A minibinder for a Bacteroidota shikimate kinase

A phenylalanine on one of the target's helices stands out at this site, with side chains from across the starting three-helix binder gathered around its ring. The target is shikimate kinase from Bacteroidota. All structures and outcomes here come from computation, not measurement.

Target sequence: MISQPIFLIGFMGTGKSYTGRQLSELTGLPFTDLDDYVEAQEQQPIAEIFRLAGESRFREIEAAALRTLGHRPQVVACGGGTPCYHGNMDWMNEHGLTVYLKASPELLTSRLKSEAAHRPLLSGLSEGELEPFIAQKLAERSADYEKASLVIAQEGLPDPAAFLAAHLQNIIGH

Starting binder: MDRDELREKAAEVAYGLAFILNEDGDSPAVIRFIERLREVIEEERDPEDLERIYDDLERLARDFR

Here is the predicted structure of the unmutated complex.
């Protein structure tokens, strides 16, 4: 029985929520998406929180929500920026298992562009416009992501949840 | 929501996204990306397509925070 929270971290397009739901099914732990939790608690979209109260306020709300969720055994899919603010990465490492779902800028760009047929903003942008931006934002955050207890490179790994579930018994110390 | 209102809301989301994306300074890649977003928003004249652009901006903001 897994007795501590599992925090999934990583950049956009790494499938944190998808992997988290699969892991929840495999382990029997509840699943929570941190952004969905914040929106439910604040009863408004995060975009509105940013617009009305600013990023600093959102990061305060996010950090408080993370600490509330992190007191129970569950799978938490974190936002891409979550590890980078308010000492959240250190806090998560002290209270549970952090899992970085890692993907290259090339893989992230490819995944984002594959959605382009139903995303008109993206259909107007080339990979030459997207990839440098993704690489820059990833580089800004990678130092925090790499502090994770477990780093899972997604290139060549079709089922991160199954891989993670198979190894959890050997990874989680008590 | 009419075209001018949609364009104004999209510009507000893009403006907020610019602060999120460029908080650590003037990265050329980030600046170019923001400029491209603004161009796409300004050039679109069809209200239905502009509404989809607004929805797409909301998803991008979620993706990058």
């Amino acid at each position: 029985m897994i007795s501590q929270p599992i925090f999934l971290i990583g950049f956009m397009g790494t499938g944190k929520s998808y992997t988290g739901r699969q892991l929840s099914e495999l382990t029997g732990l509840p699943f929570t998406d941190l952004d969905d939790y914040v929106e439910a608690q604040e009863q408004q979209p995060i975009a509105e929180i940013f617009r009305l109260a600013g990023e600093s306020r959102f990061r305060e709300i996010e950090a408080a929500a993370l600490r509330t969720l992190g007191h129970r055994p569950q799978v938490v899919a974190c936002g891409g920026g979550t590890p980078c603010y308010h000492g959240n990465m250190d806090w998560m490492n002290e209270h549970g298992l952090t899992v970085y779902l890692k993907a290259s800028p090339e893989l992230l760009t490819s995944r984002l562009k594959s959605e382009a047929a139903h995303r008109p903003l993206l259909s107007g942008l080339s990979e030459g416009e997207l990839e440098p931006f993704i690489a820059q934002k990833l580089a800004e955050r990678s130092a925090d992501y790499e502090k994770a207890s477990l780093v899972i490179a997604q290139e060549g790994l079709p089922d991160p949840a199954a891989f993670l579930a198979a190894h959890l018994q050997n990874i989680i110390g008590h | 929501m009419d075209r001018d209102e949609l364009r104004e809301k999209a510009a507000e989301v893009a403006y907020g996204l610019a602060f999120i994306l460029n908080e650590d300074g003037d990265s050329p890649a980030v600046i170019r990306f923001i400029e491209r977003l603004r161009e796409v928003i300004e050039e679109e004249r069809d209200p239905e397509d502009l509404e989809r652009i607004y929805d797409d901006l909301e998803r991008l903001a979620r993706d990058f925070r």

That phenylalanine is the target's F133. Each candidate carries mutations in the binder and is compared with the template, the best design so far.

What happens with R59Q and L60Q in helix 3? The pair is computed to be unfavorable, with no reliable pose. In the template, R59 lies against the target's like-charged R119 and L60 against its L121. Losing the hydrophobic leucine may outweigh any relief from repulsion.

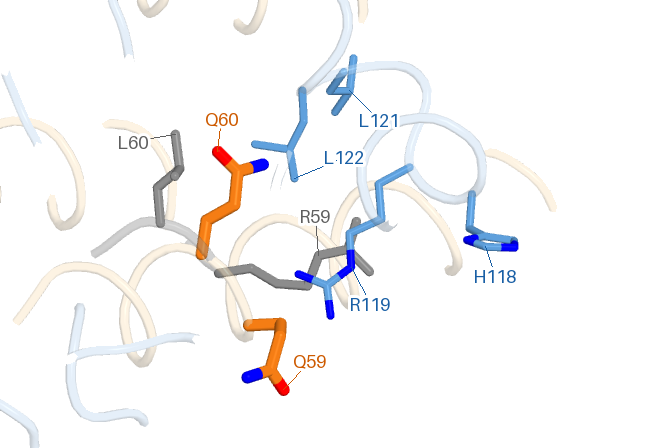
L60Q and R59Q near the target's R119 and L121, with old side chains gray, new ones orange and target residues blue. In every panel, a dashed line is a polar contact in that particular model; the description keeps to bonds found in a majority of the models.

How do R32K, F33I, D56Y and R59Q fare together? They are computed to be favorable and become the template. The binder shifts, and I33 adds the target's E129 and L130 to the L125 and F133 that phenylalanine touched. Position 56 trades the target's R119 and L121 for E115, A116, L122 and a hydrogen bond to S126. Q59 moves from the target's R119 to T14, while position 32 still makes no lasting contact. Broader packing may help, but no single mutation can be credited.

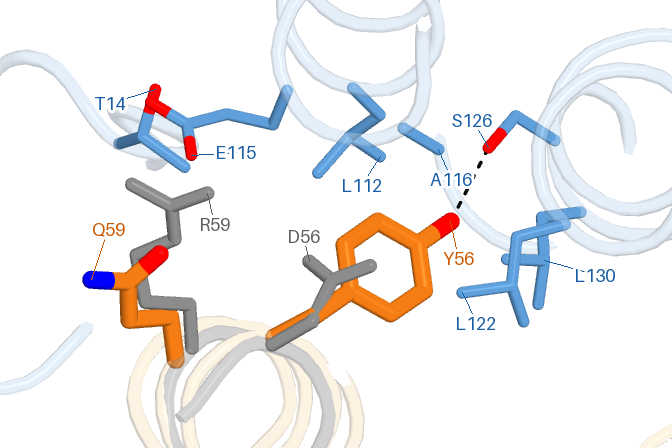
D56Y and R59Q near the target's T14, E115, L122 and S126, with the old binder laid onto the new pose.

Does helix 3 accept D49P? The mutation is computed to be strongly unfavorable, and the binder cannot be placed with confidence. Proline removes the aspartate's salt bridge to the target's R119 and, lacking a backbone NH, may also disturb the helix.

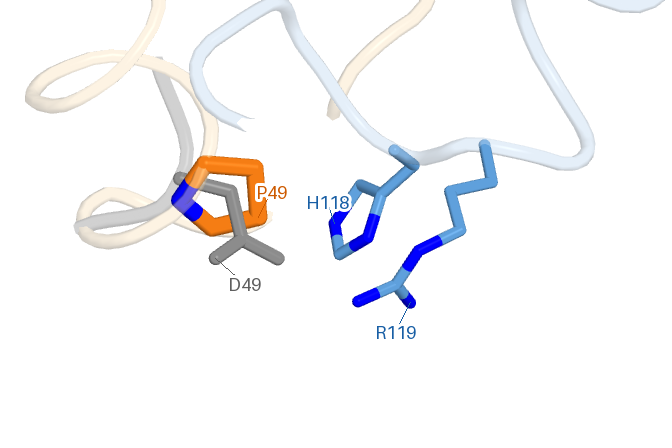
D49P beside the target's H118 and R119.

What about Y15E with D49R? This candidate is computed to be unfavorable, and its pose is uncertain. Y15, in helix 1, had no stable contact to lose. Arginine at 49 would face the target's R119 with a like charge, a plausible but unisolated cause.

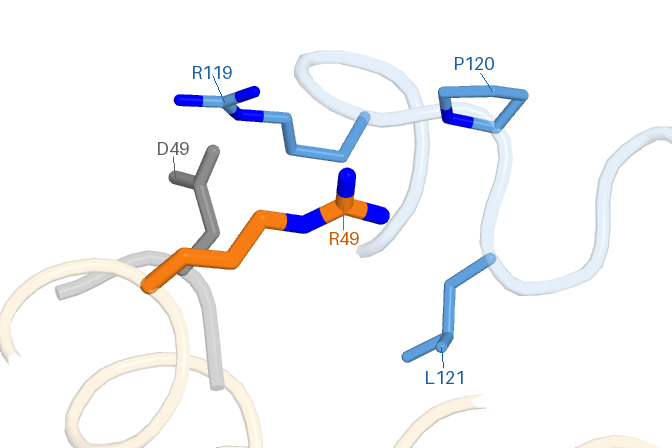
D49R near the target's R119, P120 and L121.

What does L37Y do in helix 2? It is computed to be about neutral, so the template stays. Leucine rested on the target's L125, whereas tyrosine reaches L122 and S126, apparently an even exchange.

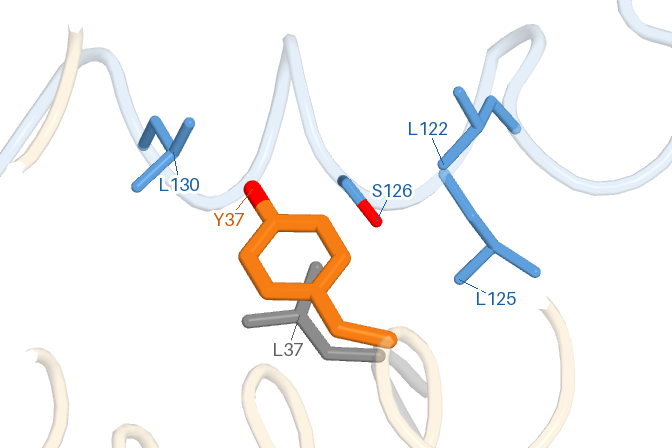
L37Y among the target's L122, L125 and S126.

Is there room for D63E in helix 3? The result is computed to be very unfavorable, with no dependable pose. Aspartate sat against the target's F11 and G13, hydrogen bonding to the G13 backbone and pairing with K16. Glutamate keeps the charge, so its extra length probably spoils a close fit.

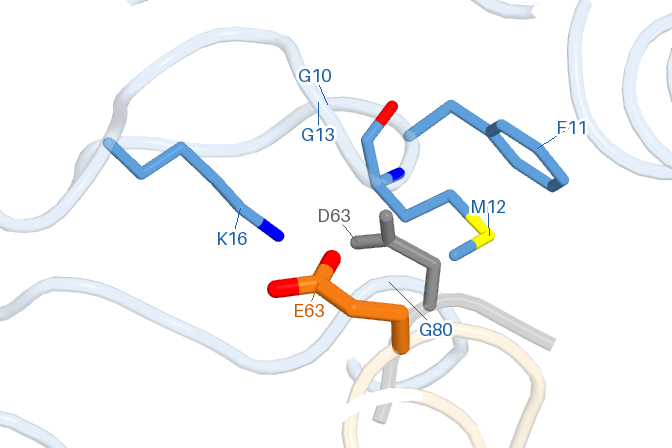
D63E beside the target's F11, G13 and K16.

How does E58A in helix 3 turn out? It is computed to be unfavorable and leaves the pose unresolved. E58 lay near the target's like-charged E39, so removing it might have been expected to help. The contacts do not explain the loss.

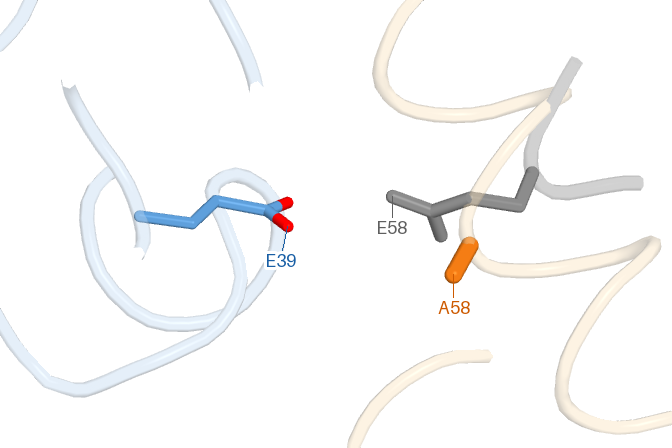
E58A opposite the target's E39.

What if E35N accompanies L37Y? Together they are computed to be favorable and are carried forward. Y37 keeps leucine's packing on the target's L125 and adds a hydrogen bond to its backbone, while binder V40 and Y56 also reach L125. Since L37Y alone was neutral, E35N matters in this pairing, perhaps indirectly, as neither residue at binder position 35 holds a contact.

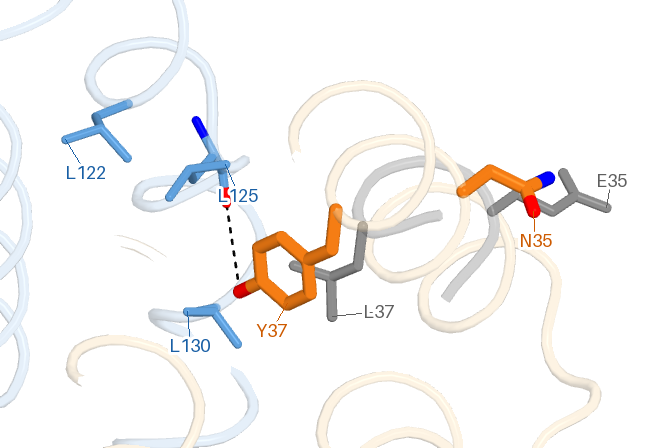
L37Y and E35N, with the target's L122, L125 and L130.

What follows from R65A at the binder's C-terminus? It is computed to be favorable and joins the template. Arginine's salt bridge to the target's D35 and packing on I46 disappear. Alanine keeps the target's F50 and the backbone hydrogen bonds to its R59 and R141, and adds one to G81. Helix 1 gains contacts with the target's A47, F50 and R51, suggesting that the smaller residue lets the binder settle closer there.

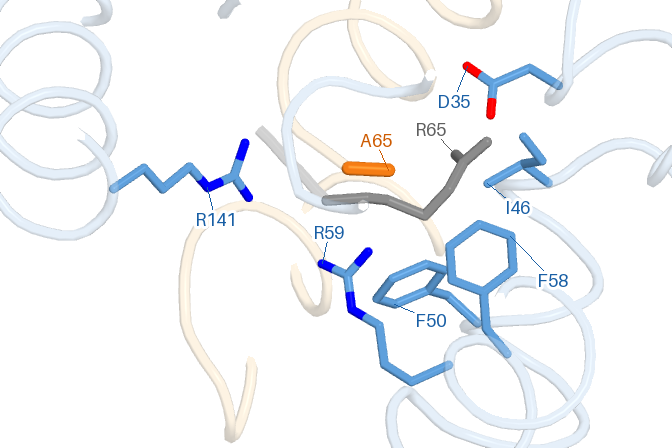
R65A among the target's D35, I46, F50, R59 and R141.

And E58Y? This mutation is computed to be favorable, making a new template. Tyrosine keeps glutamate's contact with the target's P45 and replaces repulsion from its E39 with packing and a hydrogen bond. Binder R62 also gains a salt bridge to the target's D35. Given alanine's result, filling this space seems to matter more than simply removing charge.

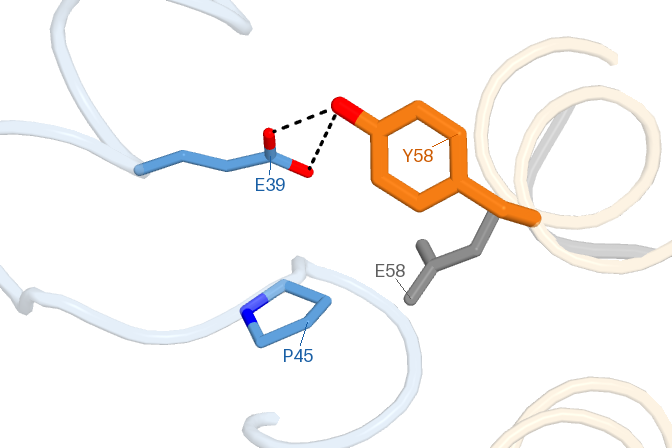
E58Y beside the target's E39 and P45.

How do R36A, E39S, V40M and A61G work as a set? They are computed to be strongly unfavorable. The pose moves, position 40 leaves the target's L125 for P120, and position 36 goes from grazing G124 to touching S123. Binder position 39 stays out of contact, and G61 loses a faint touch on the target's A47. Glycine may also weaken helix 3, but the blame cannot be divided.

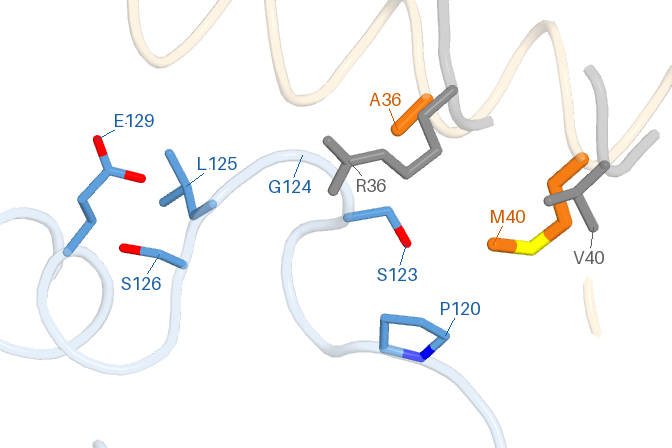
R36A and V40M near the target's P120, S123, G124 and L125.

What comes of D24W, in the loop after helix 1? The change is computed to be highly unfavorable. Aspartate had no steady partner, while tryptophan meets the target's F11, F133 and K137. However, the binder shifts and its E12 loses the target's E48 and R51, so the large ring seems to gain contacts by displacing others.

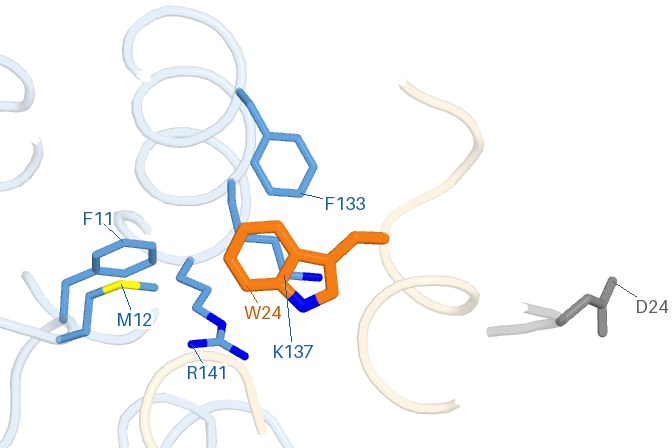
D24W by the target's F11, F133 and K137, with the old binder laid onto the new pose.

Can Y56E stand in helix 3? It is computed to be unfavorable. Tyrosine covered the target's L122 and L125, whereas glutamate lies against R119 in a shifted pose where binder I33 loses F133. The leucines appear to suit a ring better than a charge.

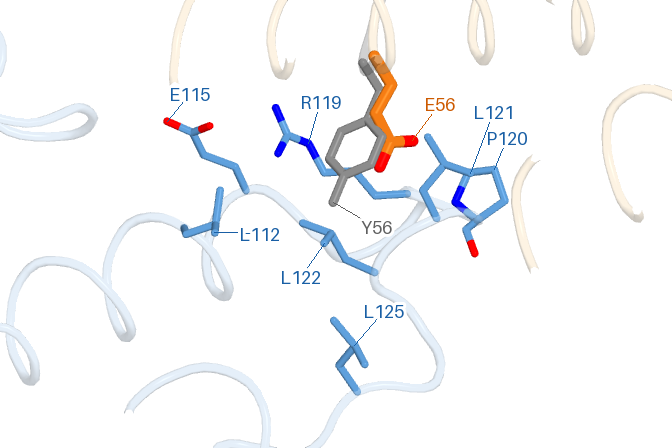
Y56E near the target's R119, L122 and L125.

What is the effect of A29L in helix 2? It too is computed to be unfavorable. Leucine keeps alanine's contact with the target's F133 and adds E129, but the binder moves and its I33 loses both. This spot probably has room only for a small side chain.

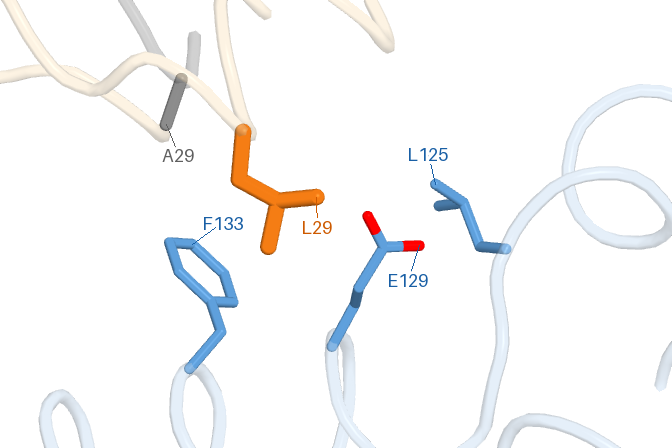
A29L facing the target's E129 and F133.

Where do E12D and R62N lead? The pair is computed to make little difference and is not kept. D12, in helix 1, preserves the salt bridge to the target's R51. N62 gives up salt bridges to the target's D33, D35, D36 and E39 for a hydrogen bond to E39 and packing on I46, so those charge pairs seem replaceable.

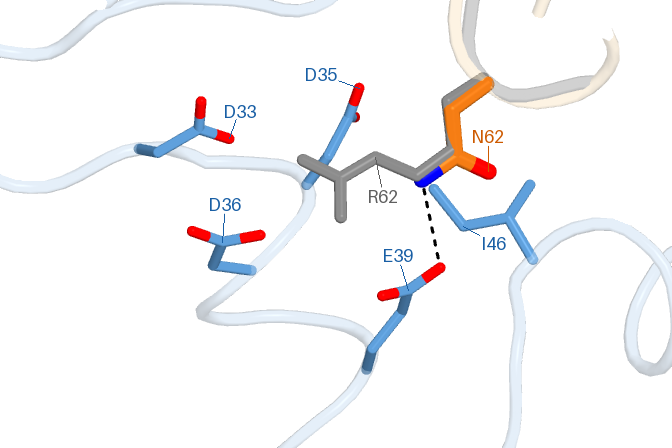
R62N by the target's D33, D35, D36, E39 and I46.

Do R36T and E44T change anything? They are computed to be roughly neutral, and the template stands. Position 36 only brushes the target's G124 either way, and loop position 44 loses a marginal contact with L121. Both look peripheral.

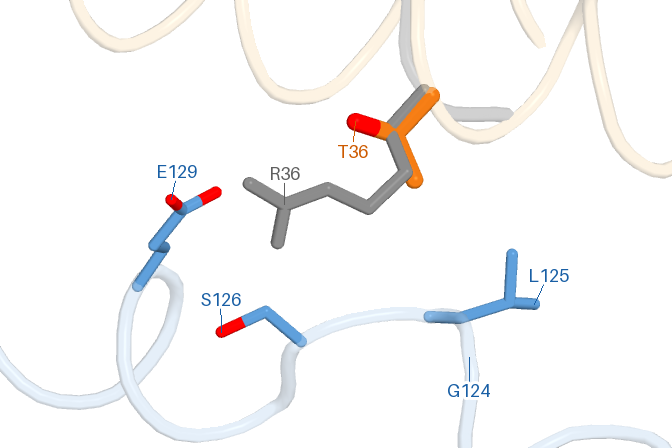
R36T near the target's G124 and L125.

What does V40M do alone? On its own it is computed to be unfavorable, though less so than the earlier set containing it. Methionine again takes the target's P120 in place of L125, and binder Y37 loses L125 as the pose shifts. Compact valine seems the better fit.

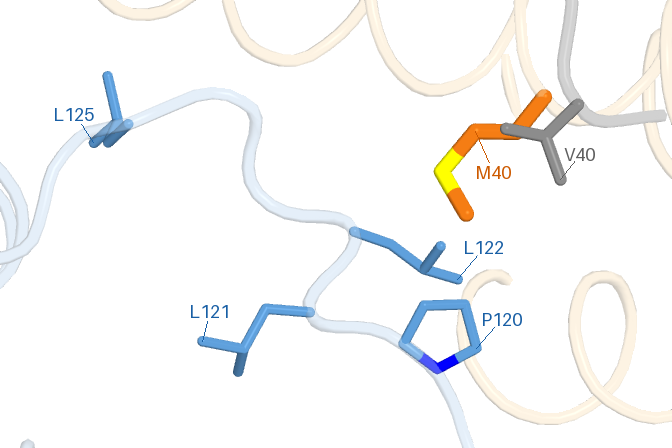
V40M among the target's P120, L121 and L125.

How about E12Y? The outcome is computed to be essentially unchanged, so it is not adopted. Tyrosine still lies on the target's R51 but loses both the salt bridge and the contact with like-charged E48, effects that may cancel.

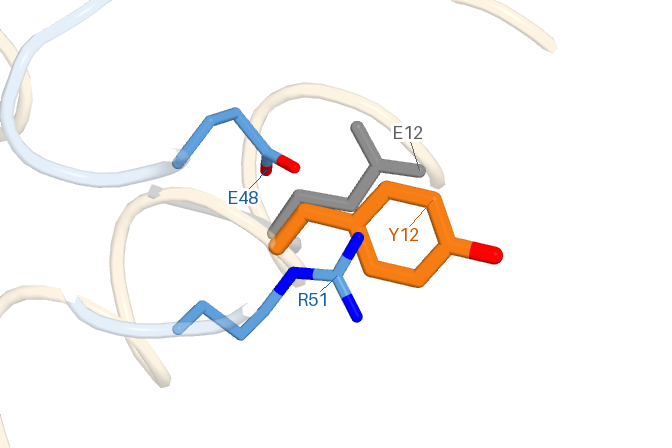
E12Y beside the target's E48 and R51.

What do E44R, D49L, A61M and R62K give? The combination is computed to be severely unfavorable, without a credible pose. In the template, E44 grazes the target's L121, D49 rests on it, A61 skims A47 and R62 pairs with the acidic patch around D35. Crowding by methionine or loss of D49 could contribute, but neither is isolated.

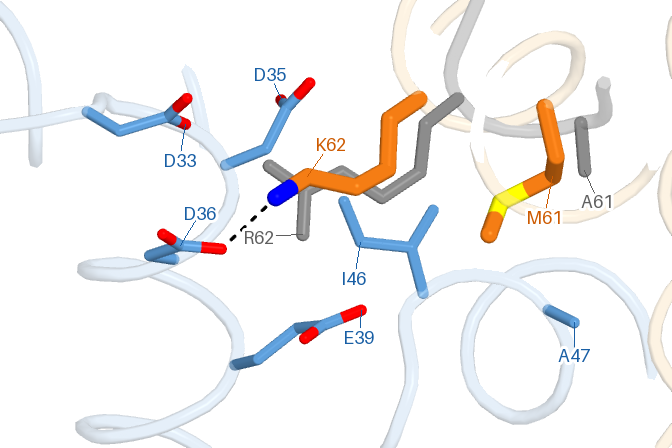
R62K and A61M near the target's D35, E39 and A47.

The best design overall is the template completed by E58Y, which also carries R32K, F33I, E35N, L37Y, D56Y, R59Q and R65A. It is computed to be far more favorable than the start, with a confidently predicted interface.

Final binder: MDRDELREKAAEVAYGLAFILNEDGDSPAVIKIINRYREVIEEERDPEDLERIYDYLYQLARDFA

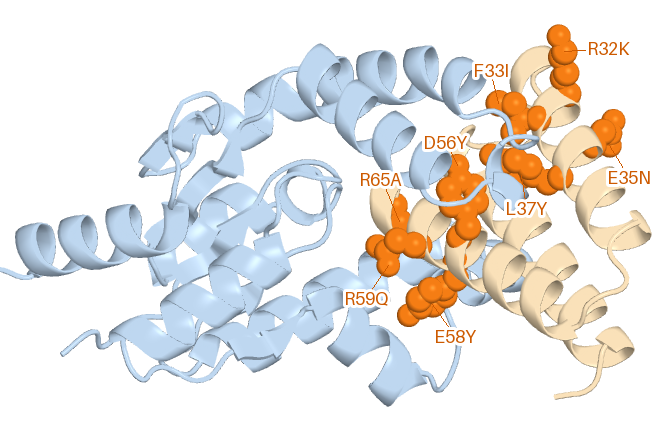
The final complex, with the target pale blue, the binder pale orange and side chains that differ from the start as orange spheres.

What does this target want from a binder? The predictions favor hydrophobic cover for the target's F133 and L130, supplied by binder L21, V30, I33, L60, F64 and a small A29. They favor compact V40 and tyrosines at 37 and 56 around the target's L125, another tyrosine at 58 against its E39 and P45, and alanine at 65, where the backbone makes the hydrogen bonds. Aspartate is best kept at 63 and 49, while positions 12, 36 and 62 appear to allow some choice. The predictions disfavor extra bulk at 24, 29 and 40, glutamate at 56 or 63, alanine at 58 and proline at 49.